Researcher: This site on a Tubby C-terminal domain-containing protein mixes greasy side chains with polar and charged ones, across strands and loops. How does a helical minibinder cover the former without burying the latter unpaired?

The target is MANQLSPPFGTPIIAHQYCAPGPHPVDLIITKERSRADNFTVTDTNGNIVFTVKSNLVSIVKPRKHSFLFDSHGNPIVHLRRSIQNNVWKAFRGQSEESRDLIFTRHNSSLFQLRLKFDVFLANNVTDVCDFKIKSSWSGRSWDVYIGDSNILVAQINTKLGTMFSREKYMVSVFPNIDHAFIVALILTLQL

The 63-residue starting binder is MSDEEIEKGIKKEIKAMKQKLKEILEDIKKNGATDLSEAYAKMVLKKIRQLYEDLEEVEERMQ

This is the structural model for those sequences.
């Protein structure tokens, strides 16, 4: 019986420093930069930069989208890569693409027309049971992240006032002890 | 999906989230509140409010 009312304390996925102890959720603001590139800045609610994101397309021959998450000091911490053919995302430590540096994969759960769902598998998971599930809201204006196939909500992502005025900003709330760099990486797989 | 199917889905999810909230509140009553249990109850409540907003939107479309 692993049903705690809250997620386990201090379980890092990217790094322990991103597992904030609480009691308040970590609130982040993800803002798309005004360039045509898919670059983002992630701040706390006071405007302090927590992460930055830079994206590029890789070659016409092998169409893959690559995005890099950087810490506040400019160090690359996560490399996100998507295979367009099967829409599978892979996340690697730093700038790596090596299998030993894999952090997680994200897959389509089902193609339910109004409600998109995705399964997330941590690299050490050898089972068919996902570690996290991402679900869109019924309105399409938000996303929720759950542990496995449970109703244990660990993060919520909202657009500000719908898509018309704040499409380029996302408000993120991450429950205490959850690795918020990991959550940001997941959100990027939805926005890219 | 029809609006009727969407409405039923929202109502089912509201029921599930209310059951989760009930479990959290029962744990608080039995074992006392912690900062984390209160934070989680608030997060679940926020989701319930969002679901009711989605429900109102669908029901307005159906009128």
């Amino acid at each position: 019986m692993a049903n705690q009312l809250s997620p386990p304390f201090g379980t890092p996925i990217i790094a322990h420093q991103y597992c904030a102890p609480g009691p308040h959720p970590v609130d982040l603001i993800i803002t798309k930069e005004r360039s045509r590139a898919d670059n983002f800045t992630v701040t706390d609610t006071n405007g302090n930069i927590v992460f930055t994101v830079k994206s590029n397309l890789v070659s016409i021959v092998k169409p893959r989208k690559h995005s890099f998450l950087f810490d506040s000091h400019g160090n690359p911490i996560v490399h996100l890569r998507r295979s367009i053919q099967n829409n599978v995302w892979k996340a690697f430590r730093g700038q790596s693409e090596e299998s030993r540096d894999l952090i997680f994969t994200r897959h389509n759960s089902s193609l339910f027309q109004l409600r998109l769902k995705f399964d997330v598998f941590l690299a050490n998971n050898v089972t068919d049971v996902c570690d996290f599930k991402i679900k869109s809201s019924w309105s399409g204006r938000s996303w929720d992240v759950y542990i496995g196939d449970s109703n244990i909500l660990v993060a919520q992502i909202n657009t500000k006032l719908g898509t018309m005025f704040s499409r380029e900003k996302y408000m993120v709330s991450v429950f205490p002890n959850i690795d918020h760099a990991f959550i940001v990486a997941l959100i990027l797989t939805l926005q890219l | 999906m029809s609006d009727e199917e969407i409405e039923k889905g929202i109502k089912k999810e509201i029921k599930a989230m209310k059951q989760k909230l009930k479990e959290i509140l029962e744990d608080i009553k039995k074992n006392g509140a912690t900062d984390l249990s209160e934070a989680y109850a608030k997060m679940v409540l926020k989701k319930i409010r969002q679901l009711y907003e989605d429900l109102e939107e669908v029901e307005e479309r159906m009128q």

Modeller: All the structures and outcomes here are computed, with no experimental check. Each variant is compared with the reference, the best design so far.

Researcher: Does I6F make a stronger binder, a weaker one, or no change?

Modeller: A much weaker one, by prediction. Binder I6, in helix 1, rests against target L114. Phenylalanine is also hydrophobic, but its larger ring may not fit. The variant has no reliable pose to confirm that.

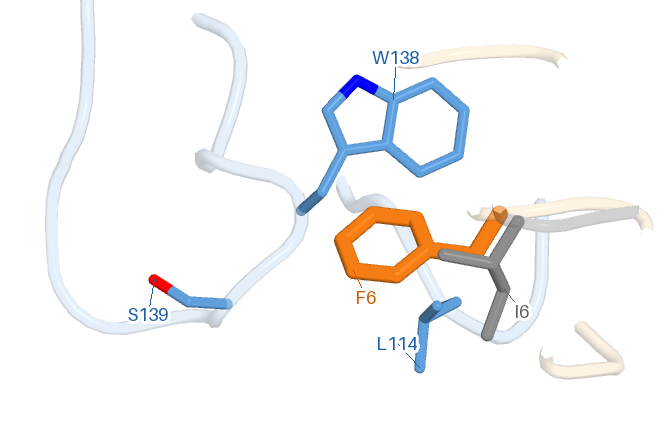
I6F on the earlier pose near target L114, W138 and S139, with the old side chain gray, the new one orange and target residues blue. These views use one predicted model apiece and draw its polar contacts as dashes; the description keeps to bonds found in a majority of the models.

Researcher: Does binding rise after I10W?

Modeller: No, predicted binding falls sharply. Binder I10, a turn further along, lies against target W138. A second indole might crowd that spot, though the variant's placement is too uncertain to tell.

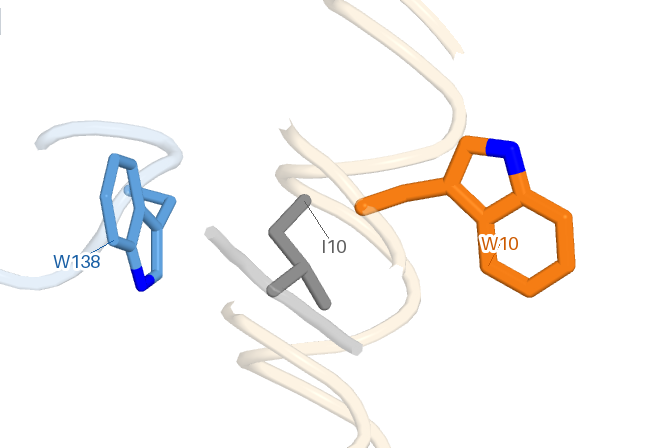
I10W laid onto the earlier pose, beside target W138.

Researcher: Is K47Y an upgrade?

Modeller: No, it's a large predicted downgrade. Binder K47, in helix 2, forms a salt bridge with target D144. Tyrosine cannot supply the positive charge, which may be why no convincing complex emerges.

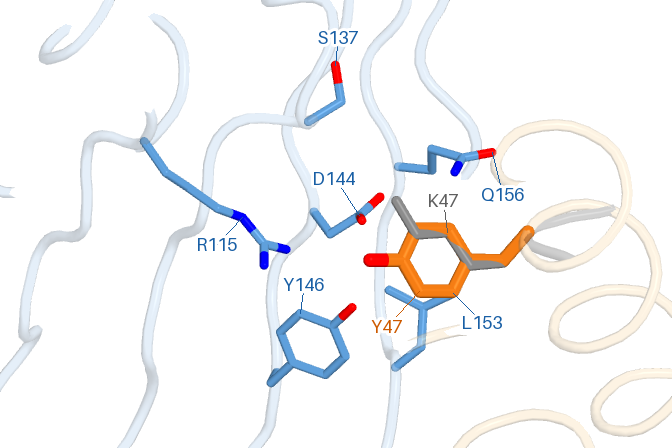
K47Y on the earlier pose, near target R115, D144, Y146 and L153.

Researcher: Would L36E help or hurt?

Modeller: It is expected to hurt badly. Binder L36, early in helix 2, packs against target P176. A carboxylate is costly to strip of water beside a proline ring, a plausible explanation, although the new pose is unresolved.

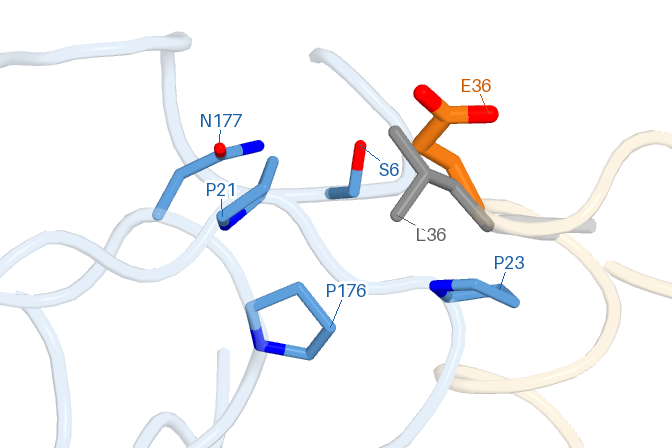
L36E on the earlier pose, near target P23, P176 and N177.

Researcher: Stronger, weaker or unchanged with E13Q/Q50S?

Modeller: Far weaker in the prediction, with no dependable pose. Binder E13, in helix 1, pairs with target R115 and hydrogen-bonds to W138, though it sits near the like-charged D144. Binder Q50, in helix 2, hydrogen-bonds to target S142, Q156 and N158. One mutation removes charge and the other reach, and either could be responsible.

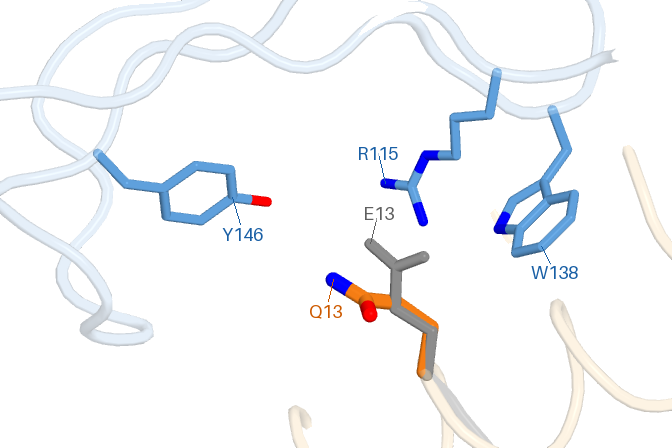
E13Q on the earlier pose, near target R115, W138 and Y146.

Researcher: Does D35E/L51F raise binding?

Modeller: No, computed binding falls. In helix 2, binder D35 touches target P23, while binder L51 only grazes target W138. Both side chains grow, but without a trustworthy pose I can't blame either one. The starting design remains the reference.

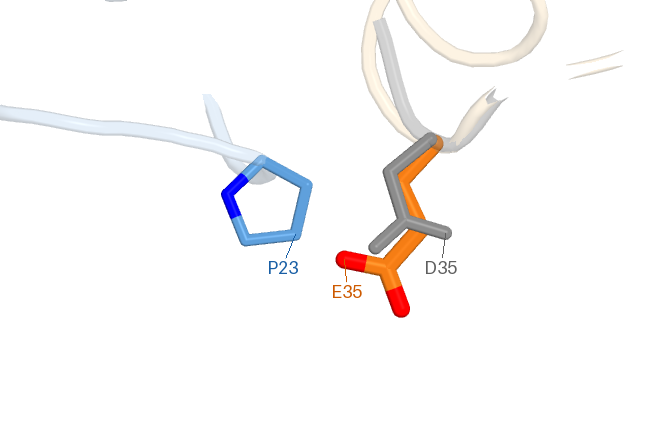
D35E beside target P23.

Researcher: Is M43F an upgrade on the reference?

Modeller: Yes, a large predicted upgrade, and it becomes the reference. Binder M43, in helix 2, packs against target L153, A155 and F175. Phenylalanine keeps those, adds target P25, V154, Q156, S173 and V174, and gains a hydrogen bond to Q156 involving backbone. The broad, rigid ring seems to fill this largely hydrophobic patch better than a flexible methionine.

Elsewhere, binder A39 settles against target P23 and F175, and binder G9 makes a backbone hydrogen bond to target W138. Binder I10 loses its packing on target W138, and binder Q50 its bond to target S142.

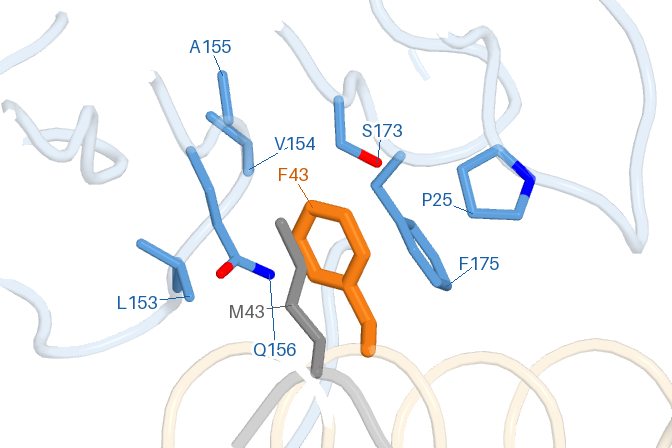
M43F among target P25, L153, A155, Q156 and F175.

Researcher: Does L36Q help or hurt the interaction?

Modeller: It hurts, as modelled. Binder L36 now touches target F175 as well as P176. Glutamine keeps F175 and hydrogen-bonds to the backbone of target P7, but gives up P176. Taken with L36E, this suggests that nonpolar packing here is worth more than an added polar contact.

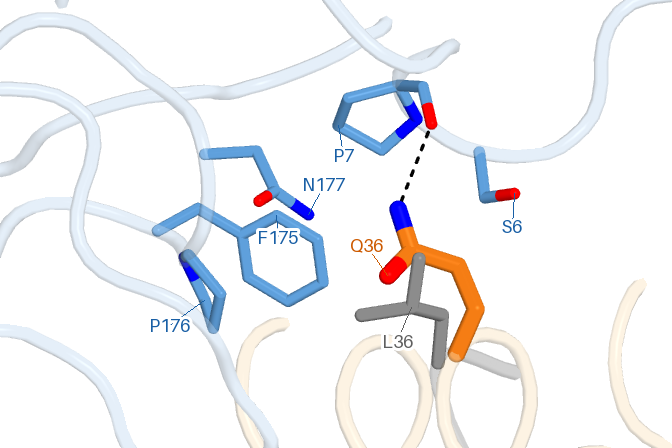
L36Q near target P7, F175 and P176.

Researcher: Which way does I10V/F43D go: stronger, weaker or neither?

Modeller: Toward much weaker predicted binding, with no credible placement. Binder I10 only brushes target W138 by now, whereas binder F43 is closely surrounded. Swapping that ring for a small, charged aspartate is the likelier cause, but the mutations aren't separated.

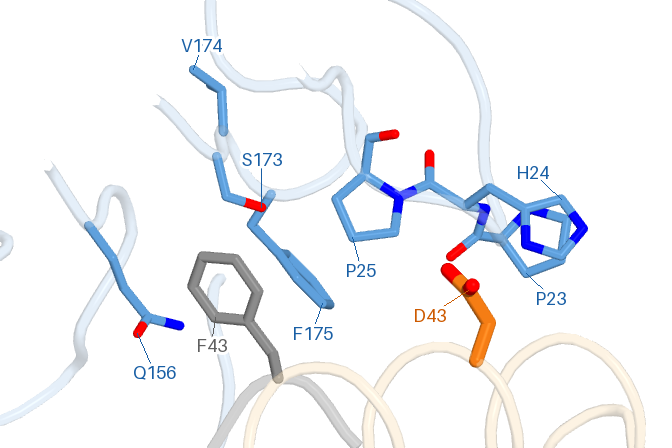
F43D on the earlier pose, near target P25, Q156, V174 and F175.

Researcher: Does binding go up with K46G?

Modeller: No, it is predicted to drop. Binder K46, in helix 2, leans on target S173, and glycine holds no lasting contact. Nearby binder F43 also loses target V174 and Q156, hydrogen bond included. Glycine may loosen the helix that presents the ring.

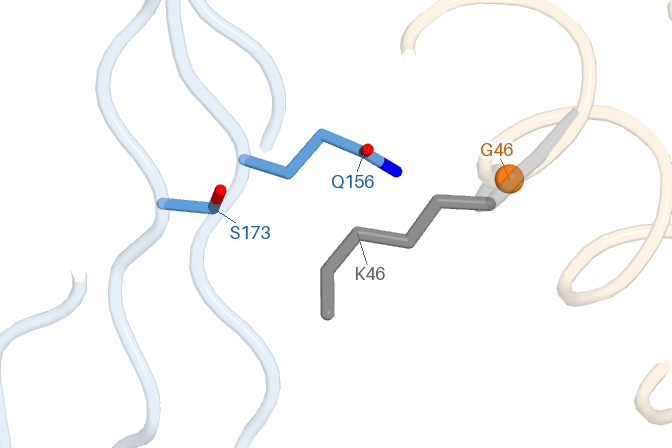
K46G near target Q156 and S173.

Researcher: Would F43H count as an upgrade?

Modeller: No, the prediction is a steep downgrade, with the pose left uncertain. Histidine keeps an aromatic ring, but a smaller, polar one. I infer that the patch around target L153, A155 and F175 needs hydrophobic bulk as well as flatness.

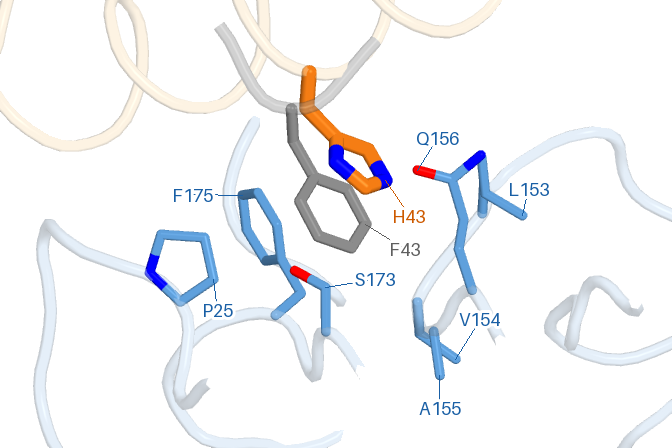
F43H among target P25, L153, A155 and F175.

Researcher: Would I28M/D54E help or hurt?

Modeller: It is predicted to help, and becomes the reference, keeping F43. Binder position 28, in helix 1, has no steady target contact with either residue. In helix 2, binder D54 scarcely reaches target S139, but E54 hydrogen-bonds to target S137, S139 and S142 and packs against R141. Binder E53 also gains a salt bridge with target R141, and binder K46 packs against target Q156.

The extra methylene plausibly brings the carboxylate within reach of the serine hydroxyls, though no variant separates it from I28M.

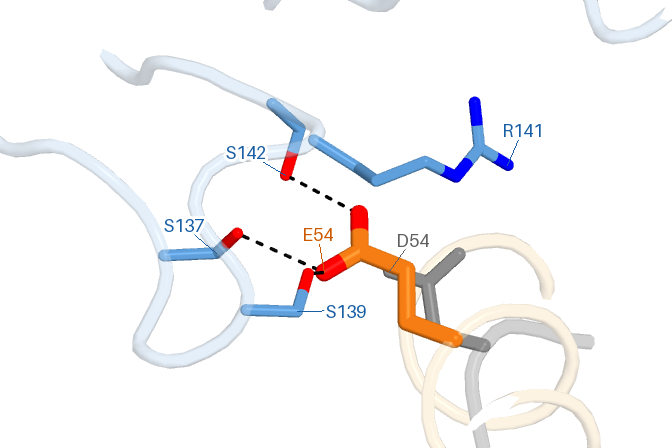
D54E with target S137, S139, R141 and S142.

Researcher: Is D35N/E57R stronger, weaker or the same?

Modeller: Much weaker by prediction, and no pose is dependable. Binder D35, against target P23, loses its charge. Binder E57, late in helix 2, forms a salt bridge with target R141, so arginine there would face a like charge. Repulsion is a reasonable guess, but D35N may contribute.

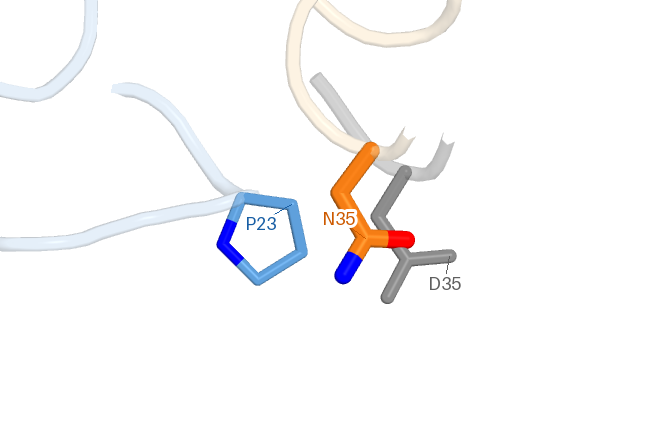
D35N on the earlier pose, beside target P23.

Researcher: Does binding increase after D35E/F43M?

Modeller: No, modelled binding falls a long way. Binder E35 still touches target P23. Methionine at 43 holds target L153, V154, A155 and F175 but loses P25, Q156, S173 and V174. The binder shifts, pulling its A39 off target P23 and bringing its K47 near the like-charged target R115. This fits the earlier preference for phenylalanine, although D35E comes along too.

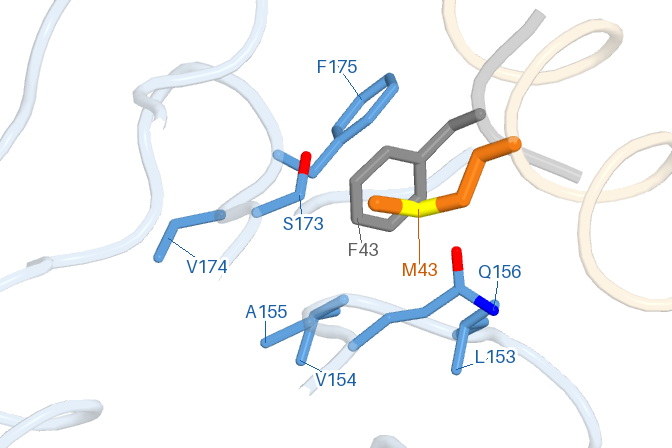
F43M among target L153, V154, A155 and F175.

Researcher: Does K46R/K47F improve on the reference?

Modeller: No, it's a major predicted downgrade. Binder R46 trades packing on target Q156 for a hydrogen bond to S173. Binder F47 still touches target D144 and L153, but lacks lysine's salt bridge to D144 and its hydrogen bonds to S142 and Q156. Binder F43 also loses target A155 and Q156, while binder Q50 gains a bond to Q156. As with K47Y, a ring seems a poor substitute for the charge, though R46 may share the blame.

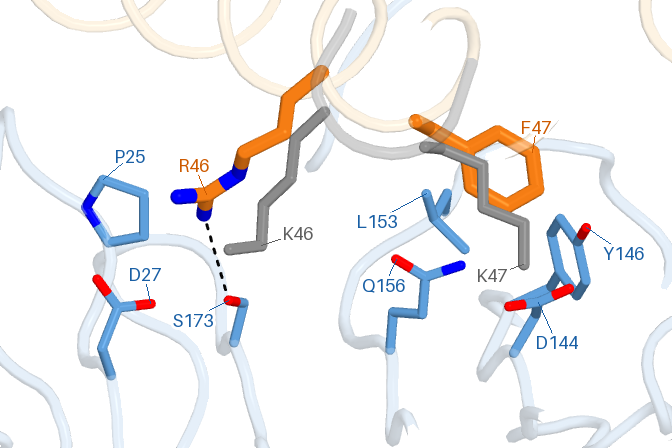
K46R/K47F near target D144, L153, Q156 and S173.

Researcher: Is M1D/E57T a help or a hindrance?

Modeller: A hindrance, the prediction says. Binder M1, in the N-terminal loop, lies against target L114 and W138, and binder E57 pairs with target R141. Neither replacement keeps a steady contact, and other contacts along helix 1 rearrange. The lost hydrophobic cover, the lost salt bridge or both could matter.

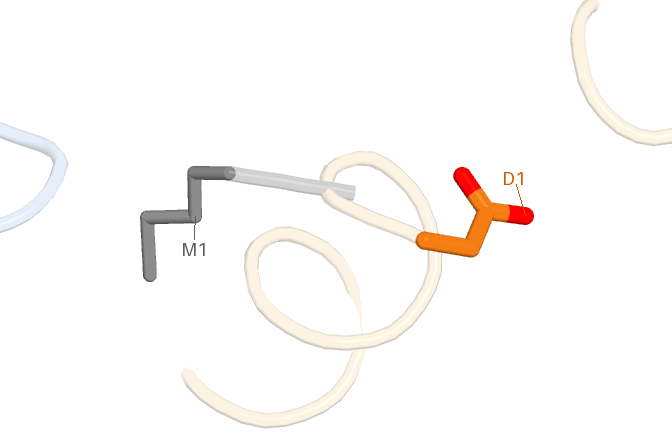
M1D, with the old binder laid onto the new pose and no target residue close enough to draw.

Researcher: Is E5Q stronger, weaker or no different?

Modeller: Far weaker, as computed. Neither residue at binder position 5, in helix 1, steadily touches the target. Yet the pose moves: binder I6 loses target W138 and S139, and binder E13 stops packing on W138. The contacts don't explain why removing this charge causes that.

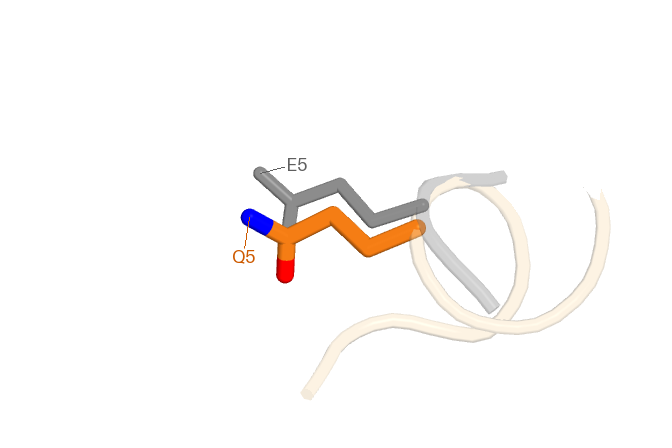
E5Q, with the old binder laid onto the new pose and no target residue near enough to show.

Researcher: Which design is best overall?

Modeller: The one carrying I28M/M43F/D54E. It is predicted to bind far better than the start, and its modelled interface is confident.

Its sequence is MSDEEIEKGIKKEIKAMKQKLKEILEDMKKNGATDLSEAYAKFVLKKIRQLYEELEEVEERMQ

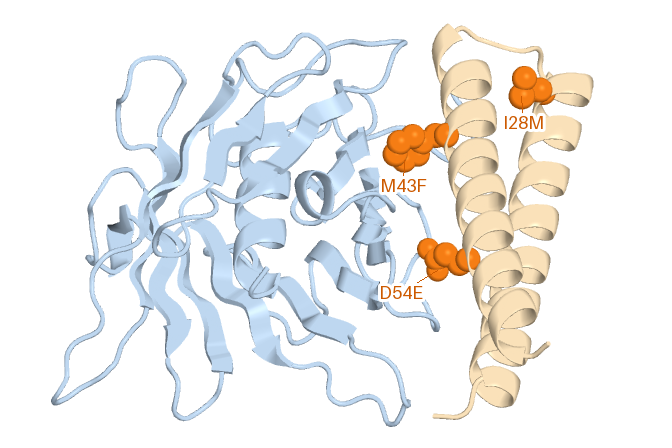
The whole final complex, target pale blue and binder pale orange, with side chains that differ from the start as orange spheres.

Researcher: What does this target want from a binder?

Modeller: The predictions favor a hydrophobic anchor on helix 2, with phenylalanine at binder position 43 against target L153, A155 and F175. Binder L36, A39 and Y40 extend that cover over target P176, P23 and L5.

Further along, they favor long side chains of matching charge: binder K47 for target D144, binder E53 and E57 for target R141, and probably binder E54 for the target's serines. Near the N-terminus, binder M1 and I6 cover target W138, and binder E13 pairs with target R115.

They disfavor polar residues at binder positions 36 and 43, glycine at 46, aromatic rings in place of K47, and bulky rings at 6 or 10. Advice on positions changed only in pairs is less certain, and E5Q warns that even a residue without steady target contact can matter to predicted binding.